A tryptophan on a helix is the most distinctive residue of this site on a bacterial DUF2442 domain-containing protein. The site also takes in a phenylalanine, a pair of leucines near the N-terminus and several acidic side chains. The binder is a 93-residue minibinder. All structures and binding effects described here are computed, and none has been measured.

Target sequence: MLHLIKQINRVEPFKLNVLFNTGETKTVDLNQKLIDWSRSENSKFKDLLNPDYFMTVKLNTDLETVYWDNGIDFCPDSLYDWGK

Starting binder: SYTYEEELTPEEVYDIMKEIAEENKGKPSKKLRFRLKDEEGNKMHFVVDEDGEILGTPSYVLPLNEEGEQLEFKEENLDKFEGVKFRLDVFVN

Backbone model:
């Protein structure tokens, strides 16, 4: 089944609460993933570890997933799988 | 929606996606999307516009880059995915 994000309900460092097209609401904790993916000095994921920057997350209405202006986005099915 | 049952190379997946996007060019009202899944369960998601452009630079996080950086799945990067196999799902909705 294809999962899509319809709405961002709440944002806190480093969690997203999102509504999926299934009607399900899930909280996705990205903290450890962002740490793991920030090993390189050039990693764009490091920007997301800044709490103020993380809070700038937006909804891409064409892809129907979350993104940041630095170019980071996530597959909505991955967010569904990671969410609780 | 439908799934290609065989695992595909990055070049095969890219060529199939481009072919399907071109065939769907100019058709009204339905959003064409692709989902790629590698053998480890990592996923990428694409949407195609009315002009046949594959939109989205989905995040793909694999230890393919020595620095652990996100690699975009697009024509100029296909060689960086060498050895990776994907399953392709196609959604028309």
């Amino acid at each position: 089944m294809l999962h899509l994000i319809k709405q961002i309900n709440r944002v806190e460092p480093f969690k997203l609460n999102v509504l999926f097209n299934t009607g399900e609401t899930k909280t996705v904790d990205l903290n450890q993933k962002l740490i793991d993916w920030s090993r390189s000095e050039n990693s764009k994921f490091k920007d997301l570890l800044n709490p103020d920057y993380f809070m700038t997350v937006k909804l891409n209405t064409d892809l129907e997933t979350v993104y940041w202006d630095n170019g980071i986005d996530f597959c909505p099915d991955s967010l569904y799988d990671w969410g609780k | 929606s439908y799934t290609y049952e065989e695992e595909l190379t990055p070049e095969e997946v890219y060529d199939i996606m481009k072919e399907i996007a071109e065939e769907n060019k100019g058709k009204p009202s339905k959003k064409l999307r692709f989902r790629l899944k590698d053998e480890e369960g990592n996923k990428m998601h694409f949407v195609v516009d009315e002009d046949g452009e594959i939109l989205g630079t989905p995040s793909y996080v694999l230890p393919l880059n020595e620095e652990g950086e996100q690699l975009e799945f697009k024509e100029e990067n296909l060689d960086k995915f060498e050895g990776v196999k994907f399953r392709l799902d196609v959604f028309v909705n």

At the start, the binder's first strand places R33 against target L2, L4, L63 and E64, and R35 against target M1 and D77. On its second strand, K43 pairs with target D81, while H45 and V47 rest on target P76 and L63. A binder loop brings S59 to target D73 and V61 to target W37 and F45. Every mutation is in the binder and is made on the parent sequence, the best design up to that point.

E67R+E69R leaves predicted affinity about the same. Loop residue E67 rests on target S40, whereas both arginines only graze that region, and binder Q70 picks up target K44. These loop positions appear tolerant of charge reversal, but the parent sequence stays.

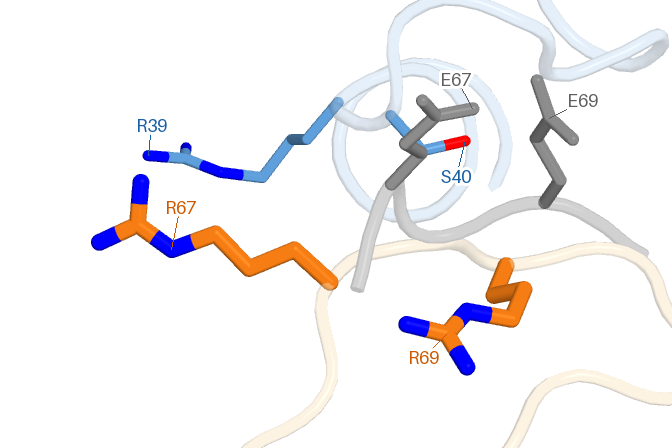
E67R+E69R near target R39 and S40, with the old binder laid onto the new pose; old side chains are gray, new ones orange and target residues blue. In every panel, a dashed line is a polar contact in that particular model; a bond that most other predictions lack is treated as absent in the text.

K31N+H45V+F91L is predicted to bind much more weakly, and yields no reliable model of the complex. In the parent sequence, K31 hardly reaches the target, while H45 lies on target P76 and F91 on target L2. Replacing these rings with smaller side chains is the likelier cause, though the effects cannot be separated.

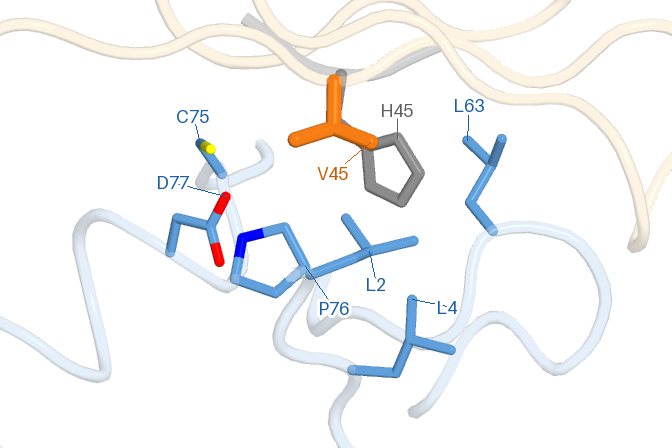
H45V with target L2, L4, L63, C75, P76 and D77.

With R33A+E67D+F91V, predicted affinity is far lower, and again the binder cannot be placed with confidence. R33 lays its long side chain on target L2 and L4, hydrogen bonds to the backbone of target L63 and forms a salt bridge with target E64. Alanine can do little of this, and shrinking F91 probably uncovers target L2 further.

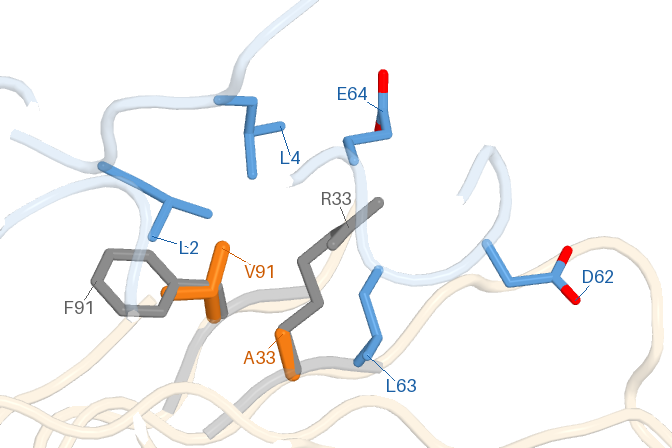
R33A+F91V laid onto the earlier design's pose, beside target L2, L4, L63 and E64.

D15E+K43R makes no appreciable difference to predicted affinity. Helix position 15 stays clear of the target. R43 keeps the lysine's contact with target C75 and its salt bridge to target D81, and adds a bridge to target D77. Either basic residue seems to suit this acidic patch, and the parent sequence is unchanged.

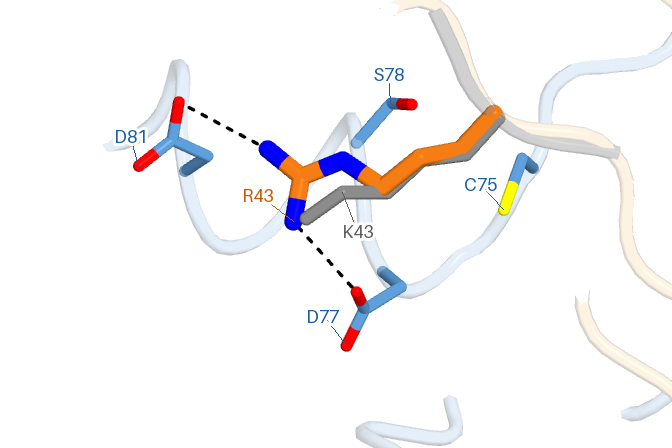
K43R among target C75, D77, S78 and D81.

R35Y+S59E+E67D is predicted to bind more weakly. Y35 still lies against target D77 and finds target L2 and the backbone of H3, but it cannot form the arginine's salt bridge. E59 trades the serine's hydrogen bonds to target D73 for a bridge to target K44, and D67 slips off target S40. Removing a positive charge and adding a negative one may be a poor exchange on this acidic surface.

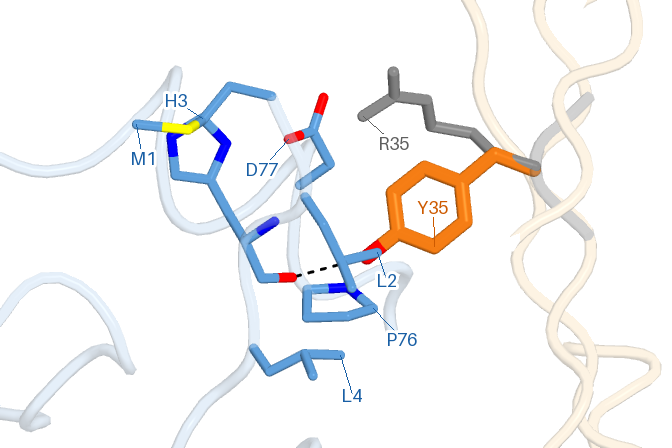
R35Y beside target M1, L2, H3 and D77.

S59Y+V61I is predicted to bind more tightly. Y59 gives up target D73 to lie against target K44, F45 and I72, hydrogen bonding to the lysine. I61 keeps target W37 and exchanges target F45 for W82. The larger side chains plausibly bury more of this aromatic patch, although neither is tested alone. This variant becomes the parent sequence.

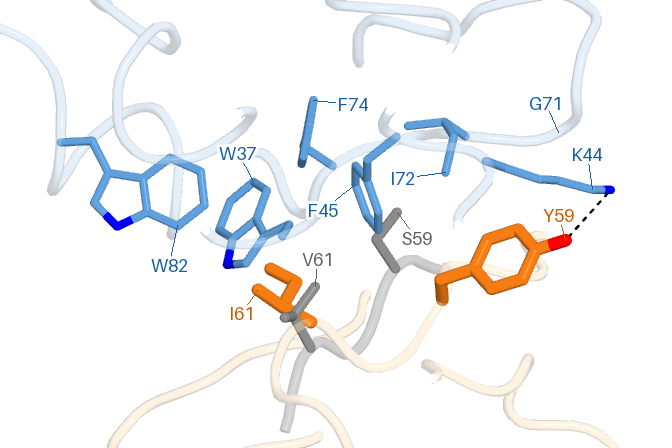
S59Y+V61I with target W37, K44, F45, I72 and W82.

For K31H+L55I+F91M, predicted affinity is lower. H31 loses the lysine's faint contact with target D62 and E64, I55 skims target L63 as the leucine does, and M91 still covers target L2. The contacts explain little, though a lost positive charge or a lost ring could each contribute.

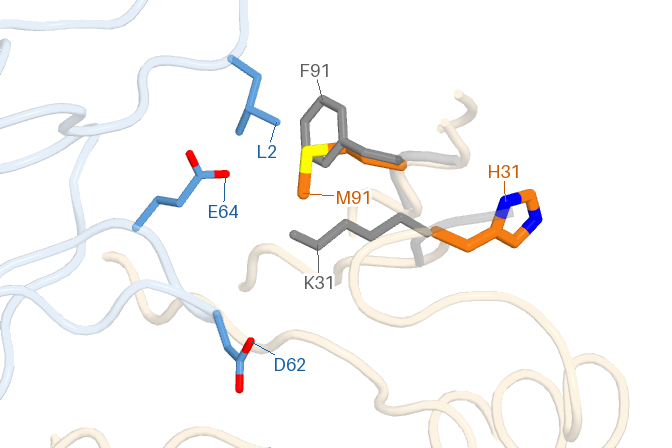
F91M+K31H near target L2, D62 and E64.

Y59T+Q70S also lowers predicted affinity. T59 keeps target F45 but loses target K44 and I72. Q70 rests on target F45 and hydrogen bonds to the backbone of target W37, while serine barely reaches the patch. Both side chains appear too short to replace what they remove.

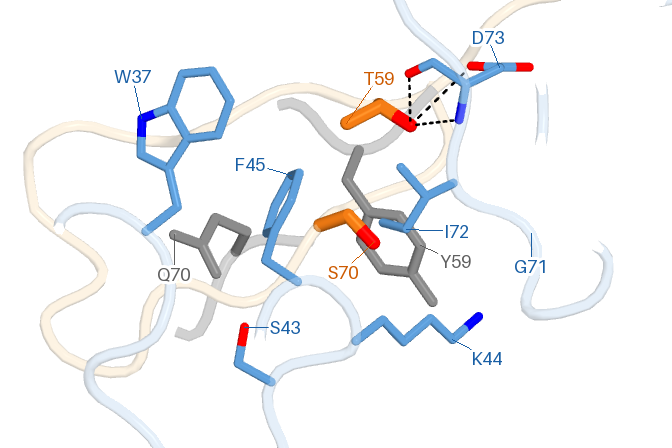
Y59T+Q70S with target W37, K44, F45 and I72.

F46N+I61L+E69R is predicted to bind far more weakly, with no dependable pose. F46 and E69 only brush the target, and E69R has already appeared in a neutral variant. Asparagine in place of a hydrophobic strand residue may unsettle the binder's fold, or leucine may fit target W37 and W82 less well than isoleucine.

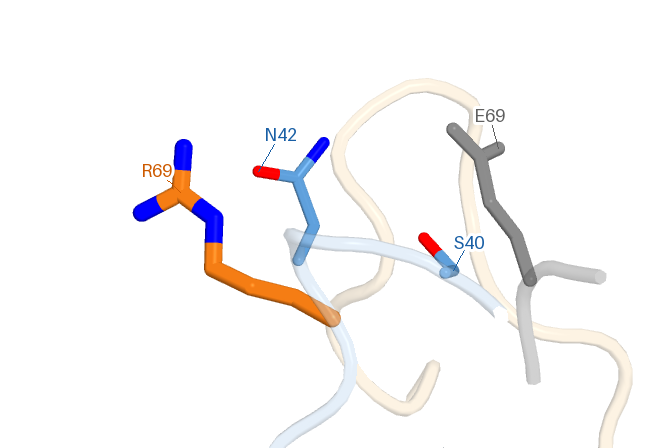
E69R laid onto the earlier design's pose, near target S40 and N42.

G56L+E66Q gives lower predicted affinity. Position 66 stays off the target, while L56 makes fuller contact with target L63 and D73 than glycine does. Added contact therefore does not ensure a gain. The third strand may need glycine's backbone freedom or small size here.

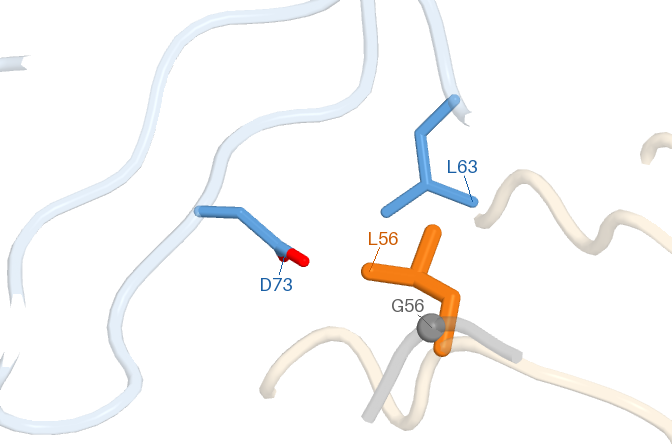
G56L with target L63 and D73.

R35Y+G56Y is predicted to bind much more weakly, and no trustworthy complex emerges. It removes the salt bridge to target D77 and puts a bulky ring where glycine passes target L63 and D73. Both positions have already been changed in variants with lower predicted affinity, so the costs may be adding up.

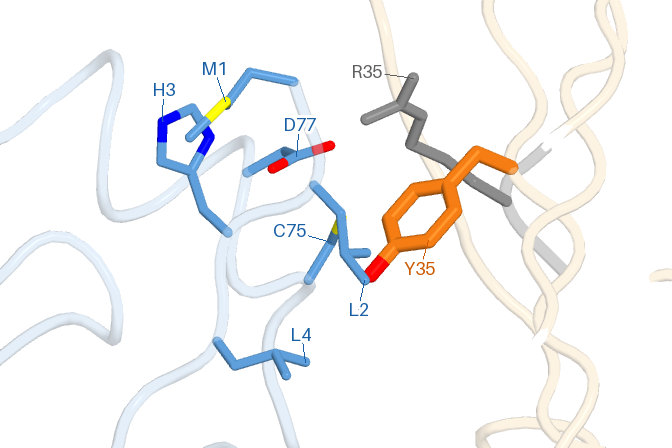
R35Y near target M1, L2, C75 and D77.

With K37E+V47A+P58E, predicted affinity is higher. Position 37 makes no lasting contact, and A47 retreats from target L63. The backbone of E58 now hydrogen bonds to target D73, which fits with proline's lack of an amide hydrogen to donate. Binder H45 also gains a hydrogen bond to the backbone of target L63, binder L55 settles on target D62, and binder Y60 meets target F45. A smaller residue at 47 and a freer loop may let the binder seat better, but no mutation is isolated. All three are carried into the new parent sequence.

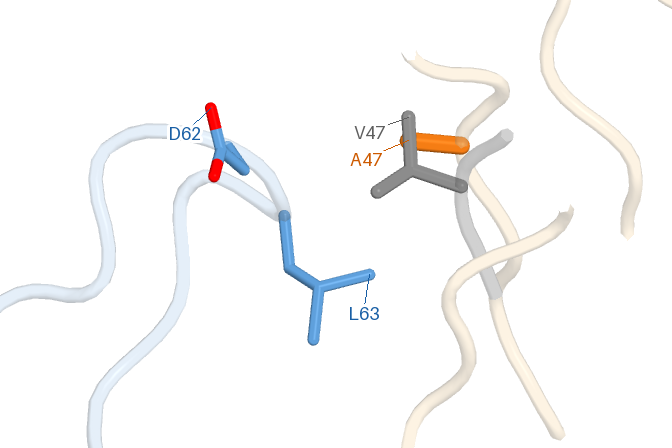
V47A beside target D62 and L63.

G56D+Q70G+F91L is predicted to bind far more weakly. G70 abandons target F45 and I72, and D56 places a negative charge near target D73, where repulsion is plausible. L91 still touches target L2, but the hydrogen bond from binder H45 to target L63 disappears.

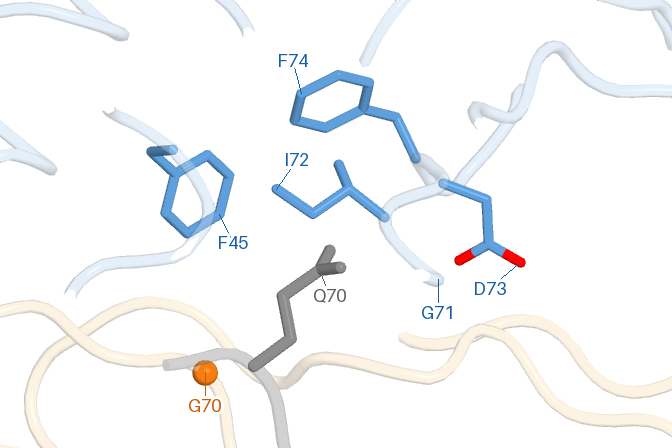
Q70G with target F45, G71, I72 and F74.

K43L+N65L+F91Y has lower predicted affinity than the parent sequence. L43 lies against target C75 and D77 but cannot pair with target D81. Position 65 stays off the target, Y91 keeps target L2, and binder H45 again loses its hydrogen bond. The missing charge at 43 is a likely contributor.

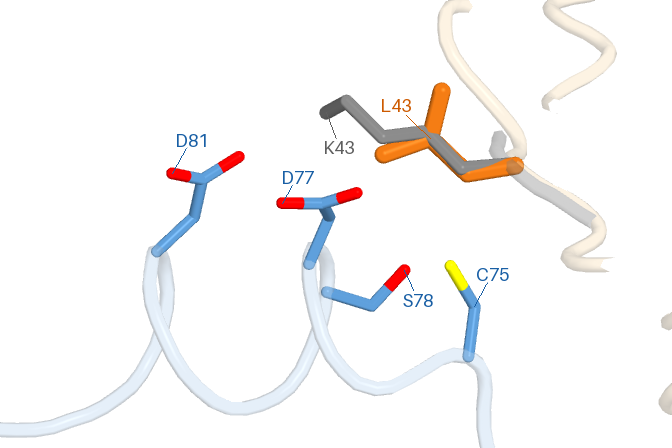
K43L among target C75, D77, S78 and D81.

For K43R+A47G+G68Q, predicted affinity is much lower. The binder shifts, parting its R35 from target M1, its H45 from target L2 and its L55 from target D62. R43 keeps the bridge to target D81 and was tolerated earlier, while positions 47 and 68 only skim the target before and after. Suspicion falls on the backbone, since one glycine enters a strand and another leaves a loop.

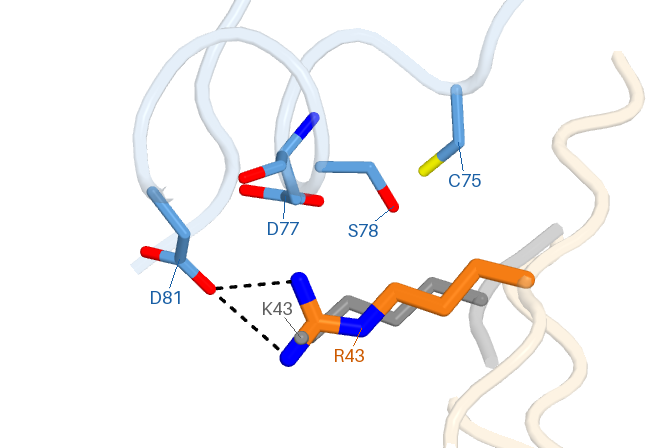
K43R with target C75, D77, S78 and D81.

A47Y+Q70Y is predicted to bind about as tightly as the parent sequence, which is retained. Y47 presses on target D62 and L63, and Y70 keeps target F45 while trading target I72 for a hydrogen bond to K44. Binder H45 loses its hydrogen bond and binder L55 leaves target D62, so gains and losses may cancel. Bulk at 47 can evidently be accommodated.

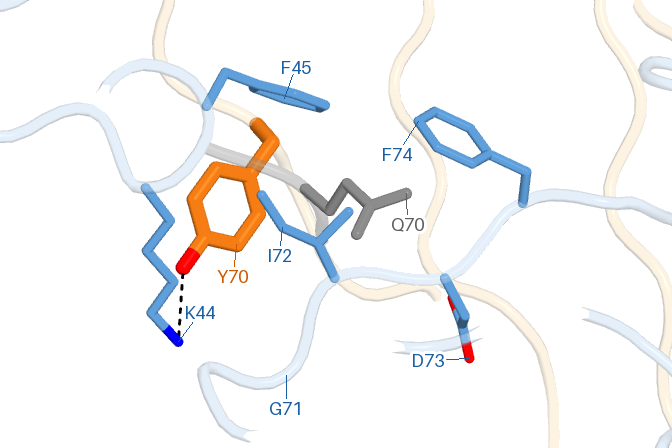
Q70Y beside target K44, F45, I72 and F74.

K43H+A47I+E67K is predicted to bind much more weakly. H43 leaves target C75 and D81 for S78 and W82, K67 loses a backbone hydrogen bond to target S40, and I47 only grazes target L63. The binder moves, pulling its R33 off target L4, D62 and L63. Losing the salt bridge at 43 may help unseat it.

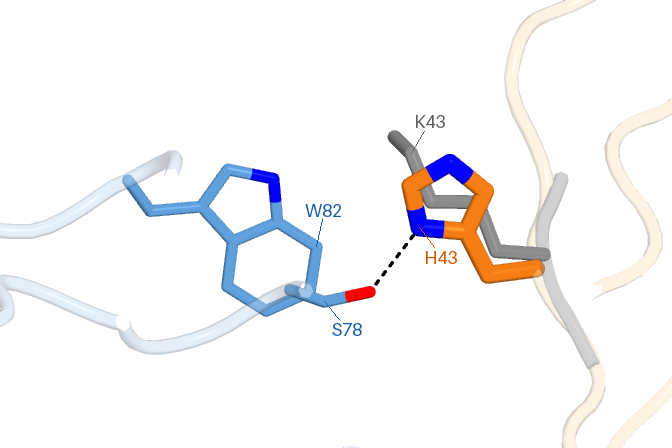
K43H near target S78 and W82, with the old binder laid onto the new pose.

R33N+Y60E gives far lower predicted affinity. N33 retains only target L2, losing target L4, the backbone hydrogen bonds and the bridge to target E64. E60 leaves target W37 and F45 for S78 and W82, and binder H45 loses its hydrogen bond. Both ends of the interface are disrupted, so either mutation could account for much of the loss.

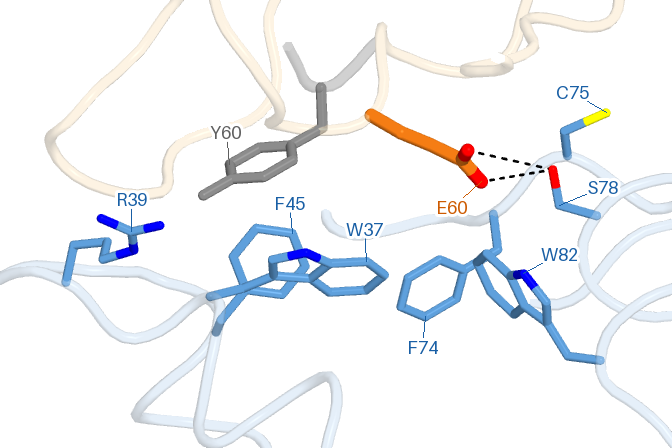
Y60E with target W37, F45, S78 and W82.

The best design overall carries K37E+V47A+P58E+S59Y+V61I. It is predicted to bind much more tightly than the starting binder, and its interface is modelled with confidence.

Final binder: SYTYEEELTPEEVYDIMKEIAEENKGKPSKKLRFRLEDEEGNKMHFAVDEDGEILGTEYYILPLNEEGEQLEFKEENLDKFEGVKFRLDVFVN

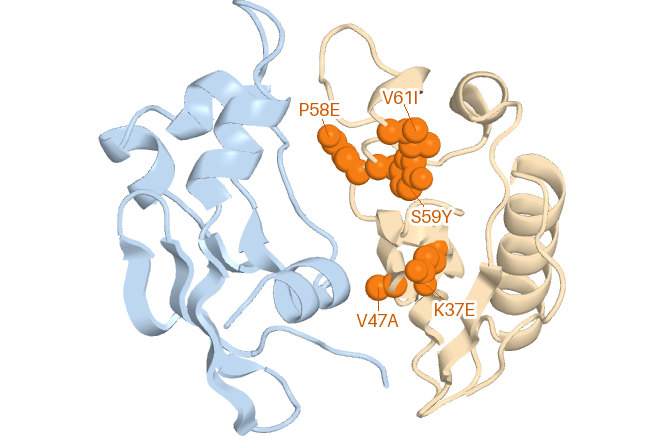
The final complex, with the target pale blue, the binder pale orange and side chains that differ from the start as orange spheres.

The predictions favor a binder that presents long, basic side chains to the target's acids: R33 for target E64 and the nearby leucines, R35 for target D77, and lysine or arginine at 43 for target D81. Between them, binder H45 covers target L2, C75 and P76 and hydrogen bonds to the backbone of target L63. Phenylalanine at 91, over target L2, is worth keeping, as every variant replacing it has lower predicted affinity, though always alongside other mutations.

In the binder loop, the predictions favor a backbone hydrogen bond from position 58 to target D73, and large side chains over target W37, F45 and I72. Y59 and I61 arrive with a predicted gain, but in the final model Y60 and Q70 cover that patch, so the loop is best judged as a whole. The changes to avoid are removing the basic charges, shortening the residues over the aromatic patch, replacing G56, and making the strands polar at 46 or more flexible at 47.